Mutating a minibinder against a Deinococcus ArsR-type protein

The binder covered the exposed face of a helix on the target, along with nearby loop and strand residues, a surface that mixed polar and nonpolar side chains. The target was an HTH arsR-type domain-containing protein from Deinococcus, and the binder was a 93-residue minibinder. All structures and binding effects were computed with a model, and none was measured.

Target sequence: MDFDLAAEVFKALGDPHRLKALHFLATATPDCCQGPDGVCACDLITHLELAQPTVSHHMRVLTQAHLVTATKRGRWTHYTLSTSGLQHVQQLLGAWQTQGTSLPSCSTQPPAVPQPRSPAQGALP

Starting binder sequence: SGLSEEEAERVIKRMRPILEKILKEPEKAKEYAKENREIAERIVKAMFRAEGEEPTEEMIEMFVEDGDEWEMIAEMLLELIEKGELLKYVKQQ

Folding the sequences together gives this model.
Amino acid sequence: MDFDLAAEVFKALGDPHRLKALHFLATATPDCCQGPDGVCACDLITHLELAQPTVSHHMRVLTQAHLVTATKRGRWTHYTLSTSGLQHVQQLLGAWQTQGTSLPSCSTQPPAVPQPRSPAQGALP
Amino acid sequence: SGLSEEEAERVIKRMRPILEKILKEPEKAKEYAKENREIAERIVKAMFRAEGEEPTEEMIEMFVEDGDEWEMIAEMLLELIEKGELLKYVKQQ
């Protein structure tokens, strides 16, 4: 796990405007705001109710964290969610939610060999 | 506090040739901004203020170092210079 990269990703997520932007990208449809290169910055400006350079800043933070991909189309930038970036976040959180998949071996007792049968391994489909 | 009107006018005179270079060669905009960092930071500040916001140091640095918006910034600010409307955004410190 690269903790420096993970910290930058969570810093990028740690803003309500950026979370709102990600949600808007995730819920846009082809009938409204979803073009072939994604959602136009102009629609984000309207949706977030922020000044254009402020939206540009937020989207660049998300792009540098690999959470969105930016494509210039004429004078406007278009954005899509990064599937790999979001999968990475899921994997980070998943690593912390795997409790109960291994025997408790972090006891303060001498290093007795933990029981090798994890119930979570046997319980998975 | 802010700059005097005369100081702000001198800053605007330094901005103009940089903005014109950026419009002429937008692909080199980051290079021009880095070569003229003090003025580039003032350009970014003026752009945000013209849009009704005060930028953070992080916002300023990101636009100077890695901004892809320099062509749009240059178009906007040169238009404001032609209208005589940029001065108030430069006088503010």

At the start, binder M47, F48 and E51 in helix 3 gathered around target P53, while binder E58, M59, M62 and F63 in helix 4 lay against target H57. Acidic residues in the binder's loops supplied polar contacts. Each round mutated the best design so far, called the baseline, and mutation positions always refer to the binder.

Round 1 changed E to D at position 69. Once this mutation was made, the predicted interaction with the target was undermined. Binder E69, in the loop after helix 4, had hydrogen-bonded to target S56. Aspartate keeps the charge with less reach, which may have mattered in this setting, but the variant could not be placed reliably on the target. E69 stayed.

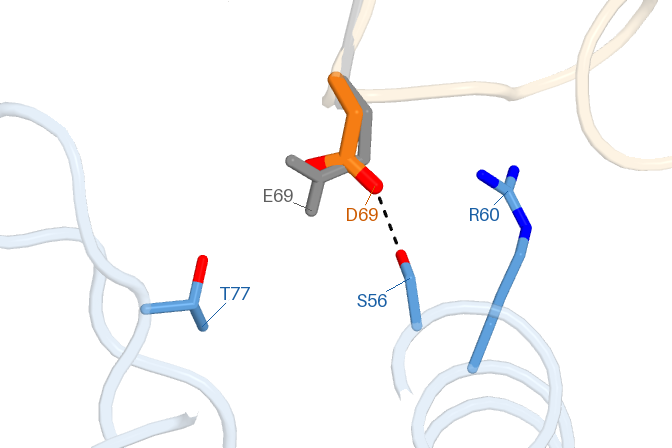
E to D at position 69, with the old side chain in gray, the new one in orange, and target S56, R60 and T77 in blue. The close-ups each come from a single predicted structure, whose polar contacts are dashed; the discussion ignores those that don't recur across predictions.

Round 2 scored the variant E to H at position 53 against the target: a loss in predicted affinity. From the loop after helix 3, binder E53 had touched target A51 and T54, hydrogen-bonding to T54 and to the backbone of A51. The variant's pose was uncertain, but a mostly neutral ring was plausibly a poor substitute for a flexible carboxylate. It was dropped.

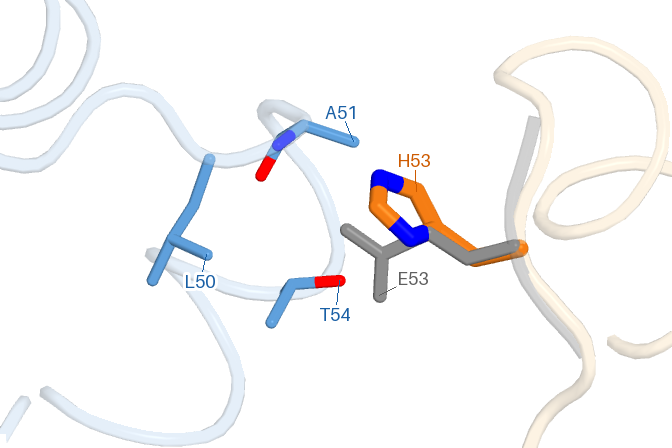
E to H at position 53, laid onto the earlier design's pose beside target L50, A51 and T54.

In round 3, with E to I at position 51 introduced, predicted affinity held about steady. Isoleucine rested against target A51 and P53 as glutamate had, suggesting that this contact did not need a charge. Binder E53 lost its bond to the target A51 backbone, and binder E58 left target H57, at no evident net cost. The baseline was unchanged.

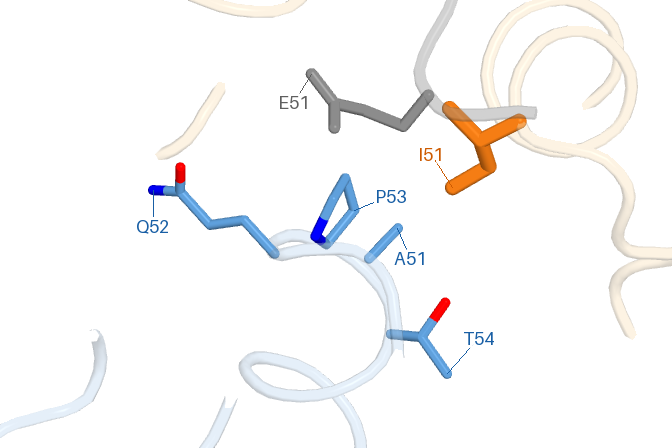
E to I at position 51, with target A51, Q52, P53 and T54.

Round 4 took a look at E to R at position 58, which impaired predicted binding. Binder E58 had lain against target H57. Reversing its charge near a helix that also carried the positive target R60 may have been unfavorable, though no dependable pose emerged to confirm this. The mutation was discarded.

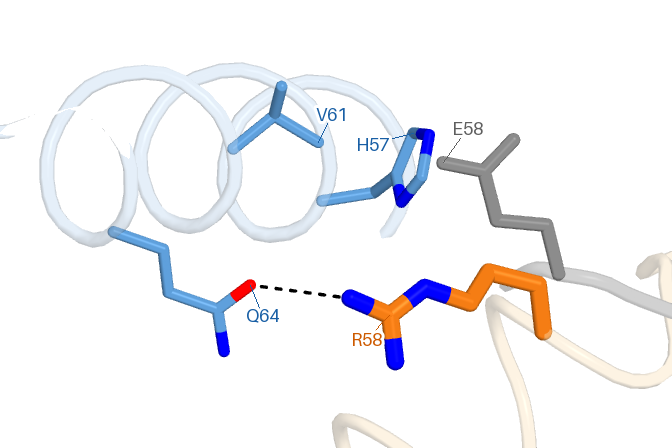
E to R at position 58, with target H57, V61 and Q64.

Round 5 concerned E to Y at position 53 and E to F at position 69, and this variant was predicted to bind more loosely. Both loop glutamates had made hydrogen bonds, E53 to target A51 and T54, and E69 to target S56. Bulky aromatics may have suited these polar sites poorly, but the new contacts were unresolved and neither mutation could be blamed alone. Neither was kept.

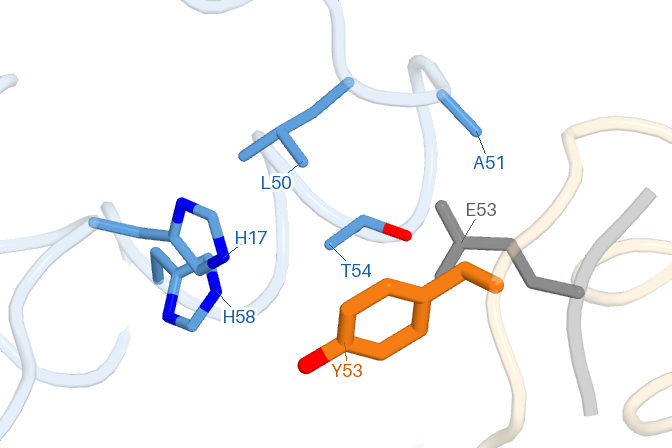
E to Y at position 53, with target H17, L50, A51, T54 and H58.

In round 6, with the starting design still the baseline, M to G at position 62 raised predicted affinity. The methionine in helix 4 had pressed against target H57, R60 and V61, whereas glycine only grazed R60. The contacts did not explain the gain, although removing the side chain may have relieved crowding against the target helix. G62 was carried forward.

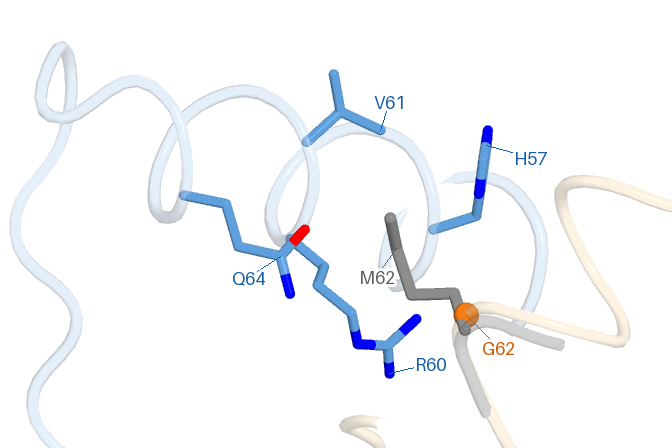
M to G at position 62, with target H57, R60, V61 and Q64.

Round 7 returned to E to H at position 53, now alongside G62. Once it was made, the modelled interaction was severely undermined. In this baseline, binder E53 still hydrogen-bonded to target T54 and the A51 backbone, and histidine again left the pose unsettled. A loss in both backgrounds supported a preference for glutamate, which stayed.

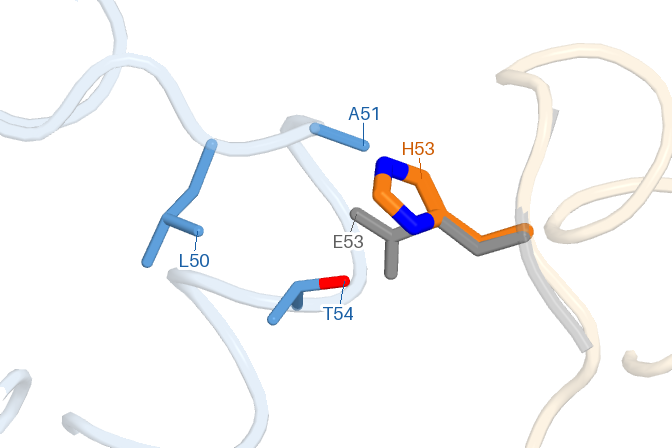
E to H at position 53, with target L50, A51 and T54.

Round 8 scored the variant E to H at position 51: a gain in predicted affinity. Histidine lay against target P53, as glutamate had. Elsewhere, binder M72 gained contact with target R75, and binder F63 lost contact with target H57. Aromatic rings often sit well against proline, which could explain why histidine helped where isoleucine had not, although the backgrounds differed. H51 joined G62 in the baseline.

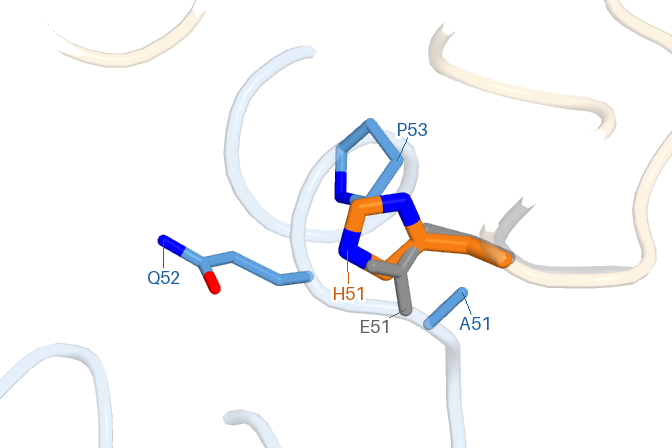
E to H at position 51, with target A51, Q52 and P53.

In round 9, with M to H at position 59 and D to Y at position 68 introduced, computed affinity fell sharply. Position 59 kept its contact with target H57. Loop residue D68 had bonded through its backbone to target K72; tyrosine instead leaned on target S56 and R60 and hydrogen-bonded to target Y79. Packing increased elsewhere, but binder E69 lost a salt bridge with target R60. The lost polar links may have outweighed the additions, though the mutations were not separated. Both were dropped.

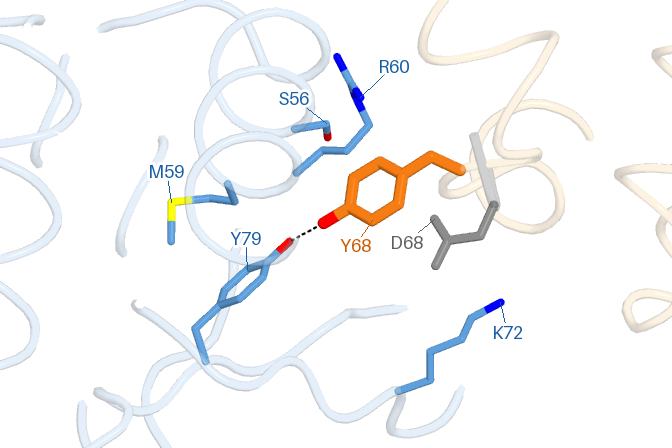
D to Y at position 68, with target S56, R60, K72 and Y79.

Round 10 examined F to Y at position 48 with E to I at position 53, a pair that greatly impaired predicted binding. Binder F48 had rested on target P53, and binder E53 had touched target A51 and hydrogen-bonded to T54. An isoleucine side chain cannot make that bond, but without a trustworthy pose the added tyrosine hydroxyl also remained a suspect. The baseline stood.

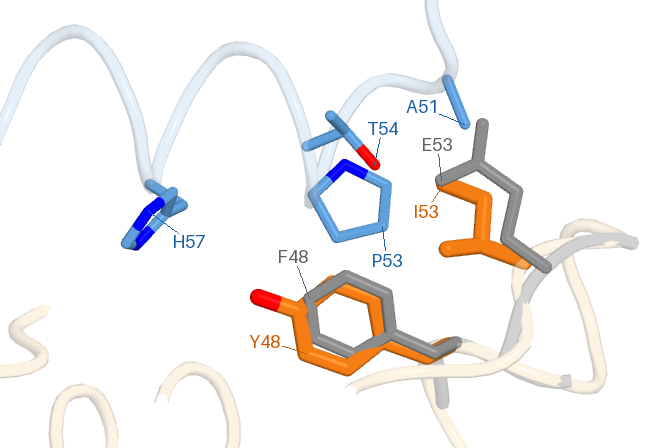
F to Y at position 48 and E to I at position 53, laid onto the earlier design's pose near target A51, P53, T54 and H57.

As for round 11, F to K at position 48 with D to E at position 66 was predicted to bind far more loosely. Binder F48 had covered target P53, and loop residue D66 had hydrogen-bonded to target Q64. A charge beside the proline or a longer acid in the loop could have been responsible; the pose was too uncertain to tell. Both were set aside.

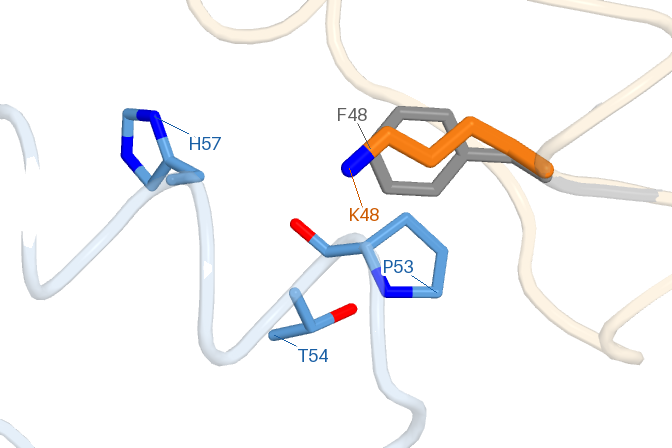
F to K at position 48, laid onto the earlier design's pose near target P53, T54 and H57.

In round 12, against the baseline carrying H51 and G62, F to H at position 63 with E to D at position 69 raised predicted affinity. Binder F63 had touched only target P53, while histidine also reached target H57 and R60 and hydrogen-bonded to R60. Position 69 traded its hydrogen bond to target S56 and salt bridge with R60 for a hydrogen bond to target Q52. Binder D68 took up S56, the backbone of binder G62 bonded to R60, and binder H51 replaced E53 against target A51.

Because D69 alone had scored worse in round 1, its effect may have depended on its neighbors, or H63 may have outweighed its cost. Both mutations were carried forward.

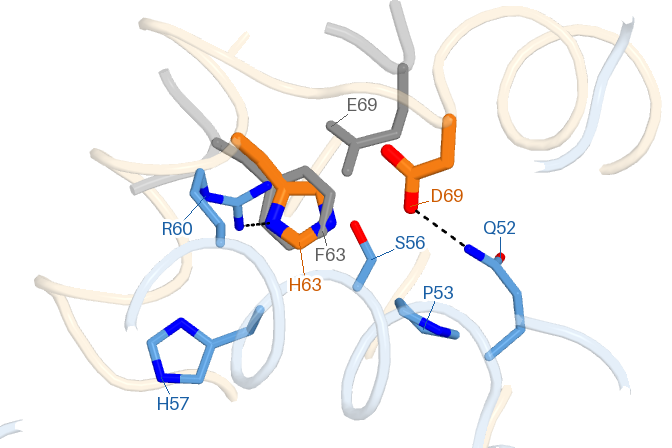
F to H at position 63 and E to D at position 69, with target Q52, P53, S56, H57 and R60.

Round 13 changed D to L at position 68. Once leucine was in place, the predicted interaction was much weaker. Aspartate had hydrogen-bonded to target S56, T77 and Y79, and through its backbone to target K72. Leucine merely brushed target A70, K72 and T77. Its similar shape apparently could not replace those polar bonds, even with binder D69 picking up target S56. D68 stayed.

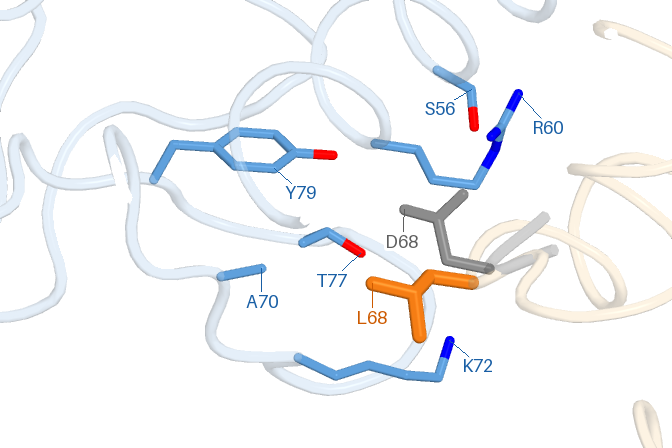
D to L at position 68, with target S56, A70, K72, T77 and Y79.

Round 14 scored the variant K to E at position 13: essentially no change in predicted affinity. Neither side chain at this helix 1 position made lasting contact with the target, which probably explained why a charge reversal mattered so little. It was not adopted.

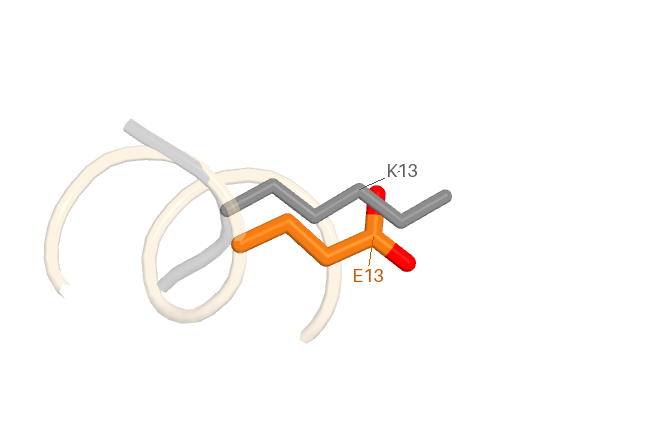
K to E at position 13, with no target residue close enough to be drawn.

In round 15, with H to N at position 51 and H to Q at position 63 introduced, modelled affinity fell steeply. Asparagine still touched target A51 and P53. Glutamine kept the hydrogen bond to target R60 but lost the ring's packing against P53, H57 and R60. Target S56 switched from binder D68 to D69, and binder M72 left target Q52. The amides seemed poor replacements for rings, though their separate costs were unknown. Both histidines stayed.

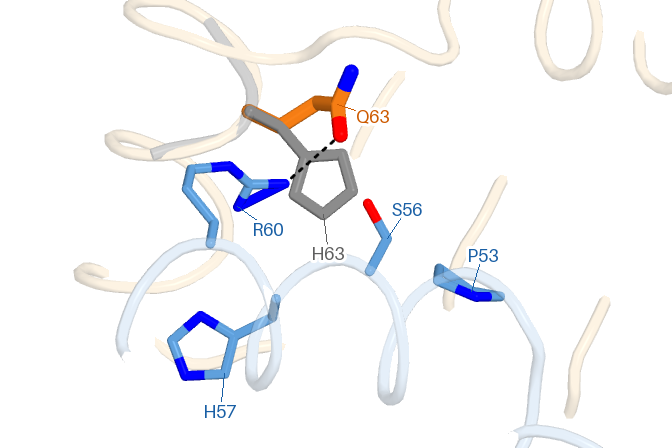
H to Q at position 63, with target P53, S56, H57 and R60.

Round 16 looked at H to Q at position 63 with D to E at position 69, which strongly impaired computed binding. Glutamine again retained only the bond to target R60. Position 69 moved its hydrogen bond from target Q52 to T77, while binder D68 lost target S56 and T77, and binder G62 lost its bond to R60. The longer acid may have competed with D68. Q63 had now appeared in two large losses, but never alone. Neither mutation was kept.

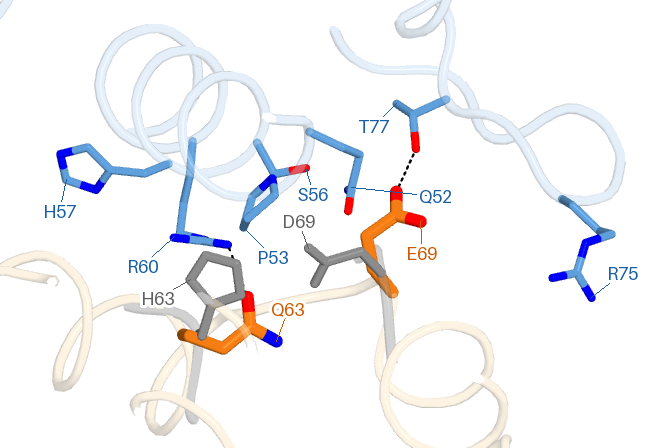
H to Q at position 63 and D to E at position 69, with target Q52, P53, S56, H57, R60 and T77.

Round 17 concerned F to V at position 48 with E to D at position 75, a variant expected to bind more loosely. Valine still touched target P53, position 75 in helix 5 kept its salt bridge with target R75, and binder E53 regained its bond to the target A51 backbone. These contacts offered no clear reason for the loss, though either shorter side chain may have fitted less snugly. Both were discarded.

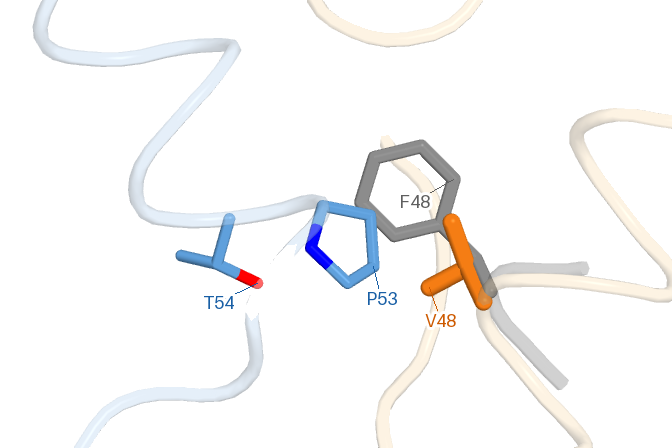
F to V at position 48, with target P53 and T54.

In round 18, K to E at position 88 kept predicted affinity near the baseline. This helix 6 position had no persistent target contact before or after, so its charge appeared to matter little to the interface. K88 was retained.

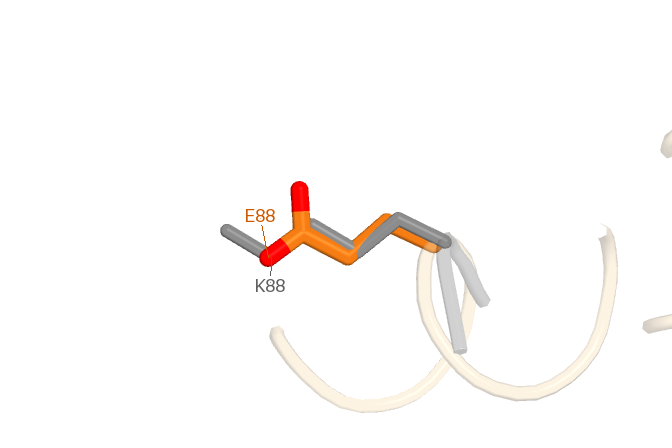
K to E at position 88, with no target residue near enough to be drawn.

Round 19 changed M to E at position 72. Once this was done, the predicted interaction was heavily undermined. The methionine in helix 5 had nestled against target Q52, R75 and W76. Glutamate exchanged that packing for a salt bridge with R75, and binder D69 lost its bond to target Q52. A charge pair apparently could not repay the loss of a flexible nonpolar contact, and M72 stayed.

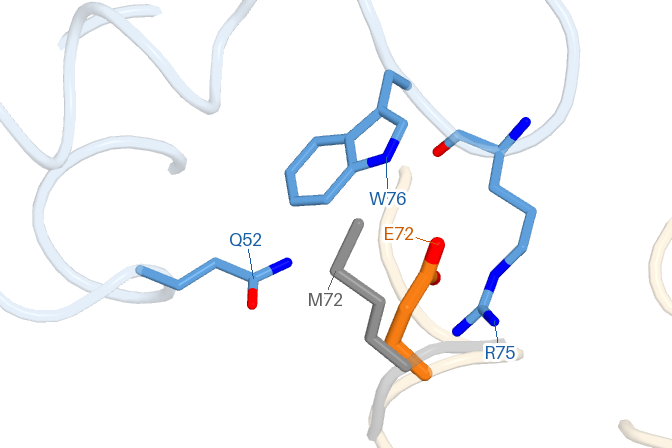
M to E at position 72, with target Q52, R75 and W76.

The best design overall came from round 12, and its predicted binding was far better than that of the start, with a confidently modelled interface. It carried E to H at position 51, M to G at position 62, F to H at position 63 and E to D at position 69.

Final binder sequence: SGLSEEEAERVIKRMRPILEKILKEPEKAKEYAKENREIAERIVKAMFRAHGEEPTEEMIEGHVEDGDDWEMIAEMLLELIEKGELLKYVKQQ

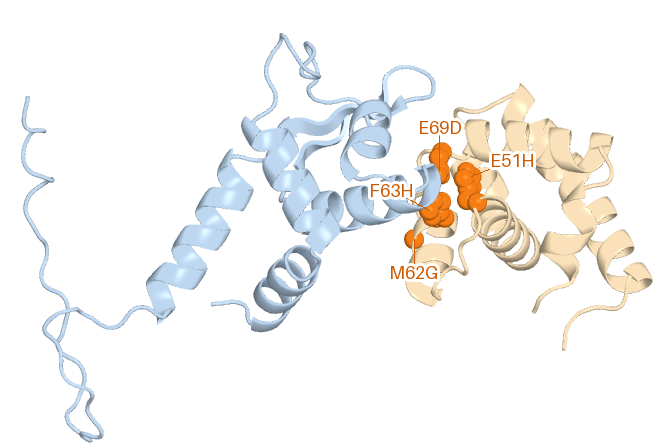
The whole final complex, with the target in pale blue, the binder in pale orange, and side chains that differ from the start as orange spheres.

For this target, the predictions favored surrounding target P53 with rings and nonpolar side chains, supplied by binder M47, F48, H51 and H63. Along target H57 and R60, they favored keeping binder E58 and M59, with glycine at position 62 and, as tested together with D69, a ring able to hydrogen-bond at position 63. They also favored acidic loop residues as hydrogen-bond partners: binder E53 for target T54, binder D68 for target S56, T77 and Y79, and binder D69 for target Q52. Near target R75 and W76, the preferred design had nonpolar binder M72 for packing and binder E75 for the salt bridge.

The predictions argued against histidine at position 53, arginine at 58, methionine's bulk at 62, leucine at 68 and a negative charge at 72. Replacing F48 or H63 also looked unfavorable, though that evidence came only from paired mutations. Charge reversals away from the interface offered no predicted benefit, and added contacts were a poor guide when they came at the expense of the loop's polar bonds.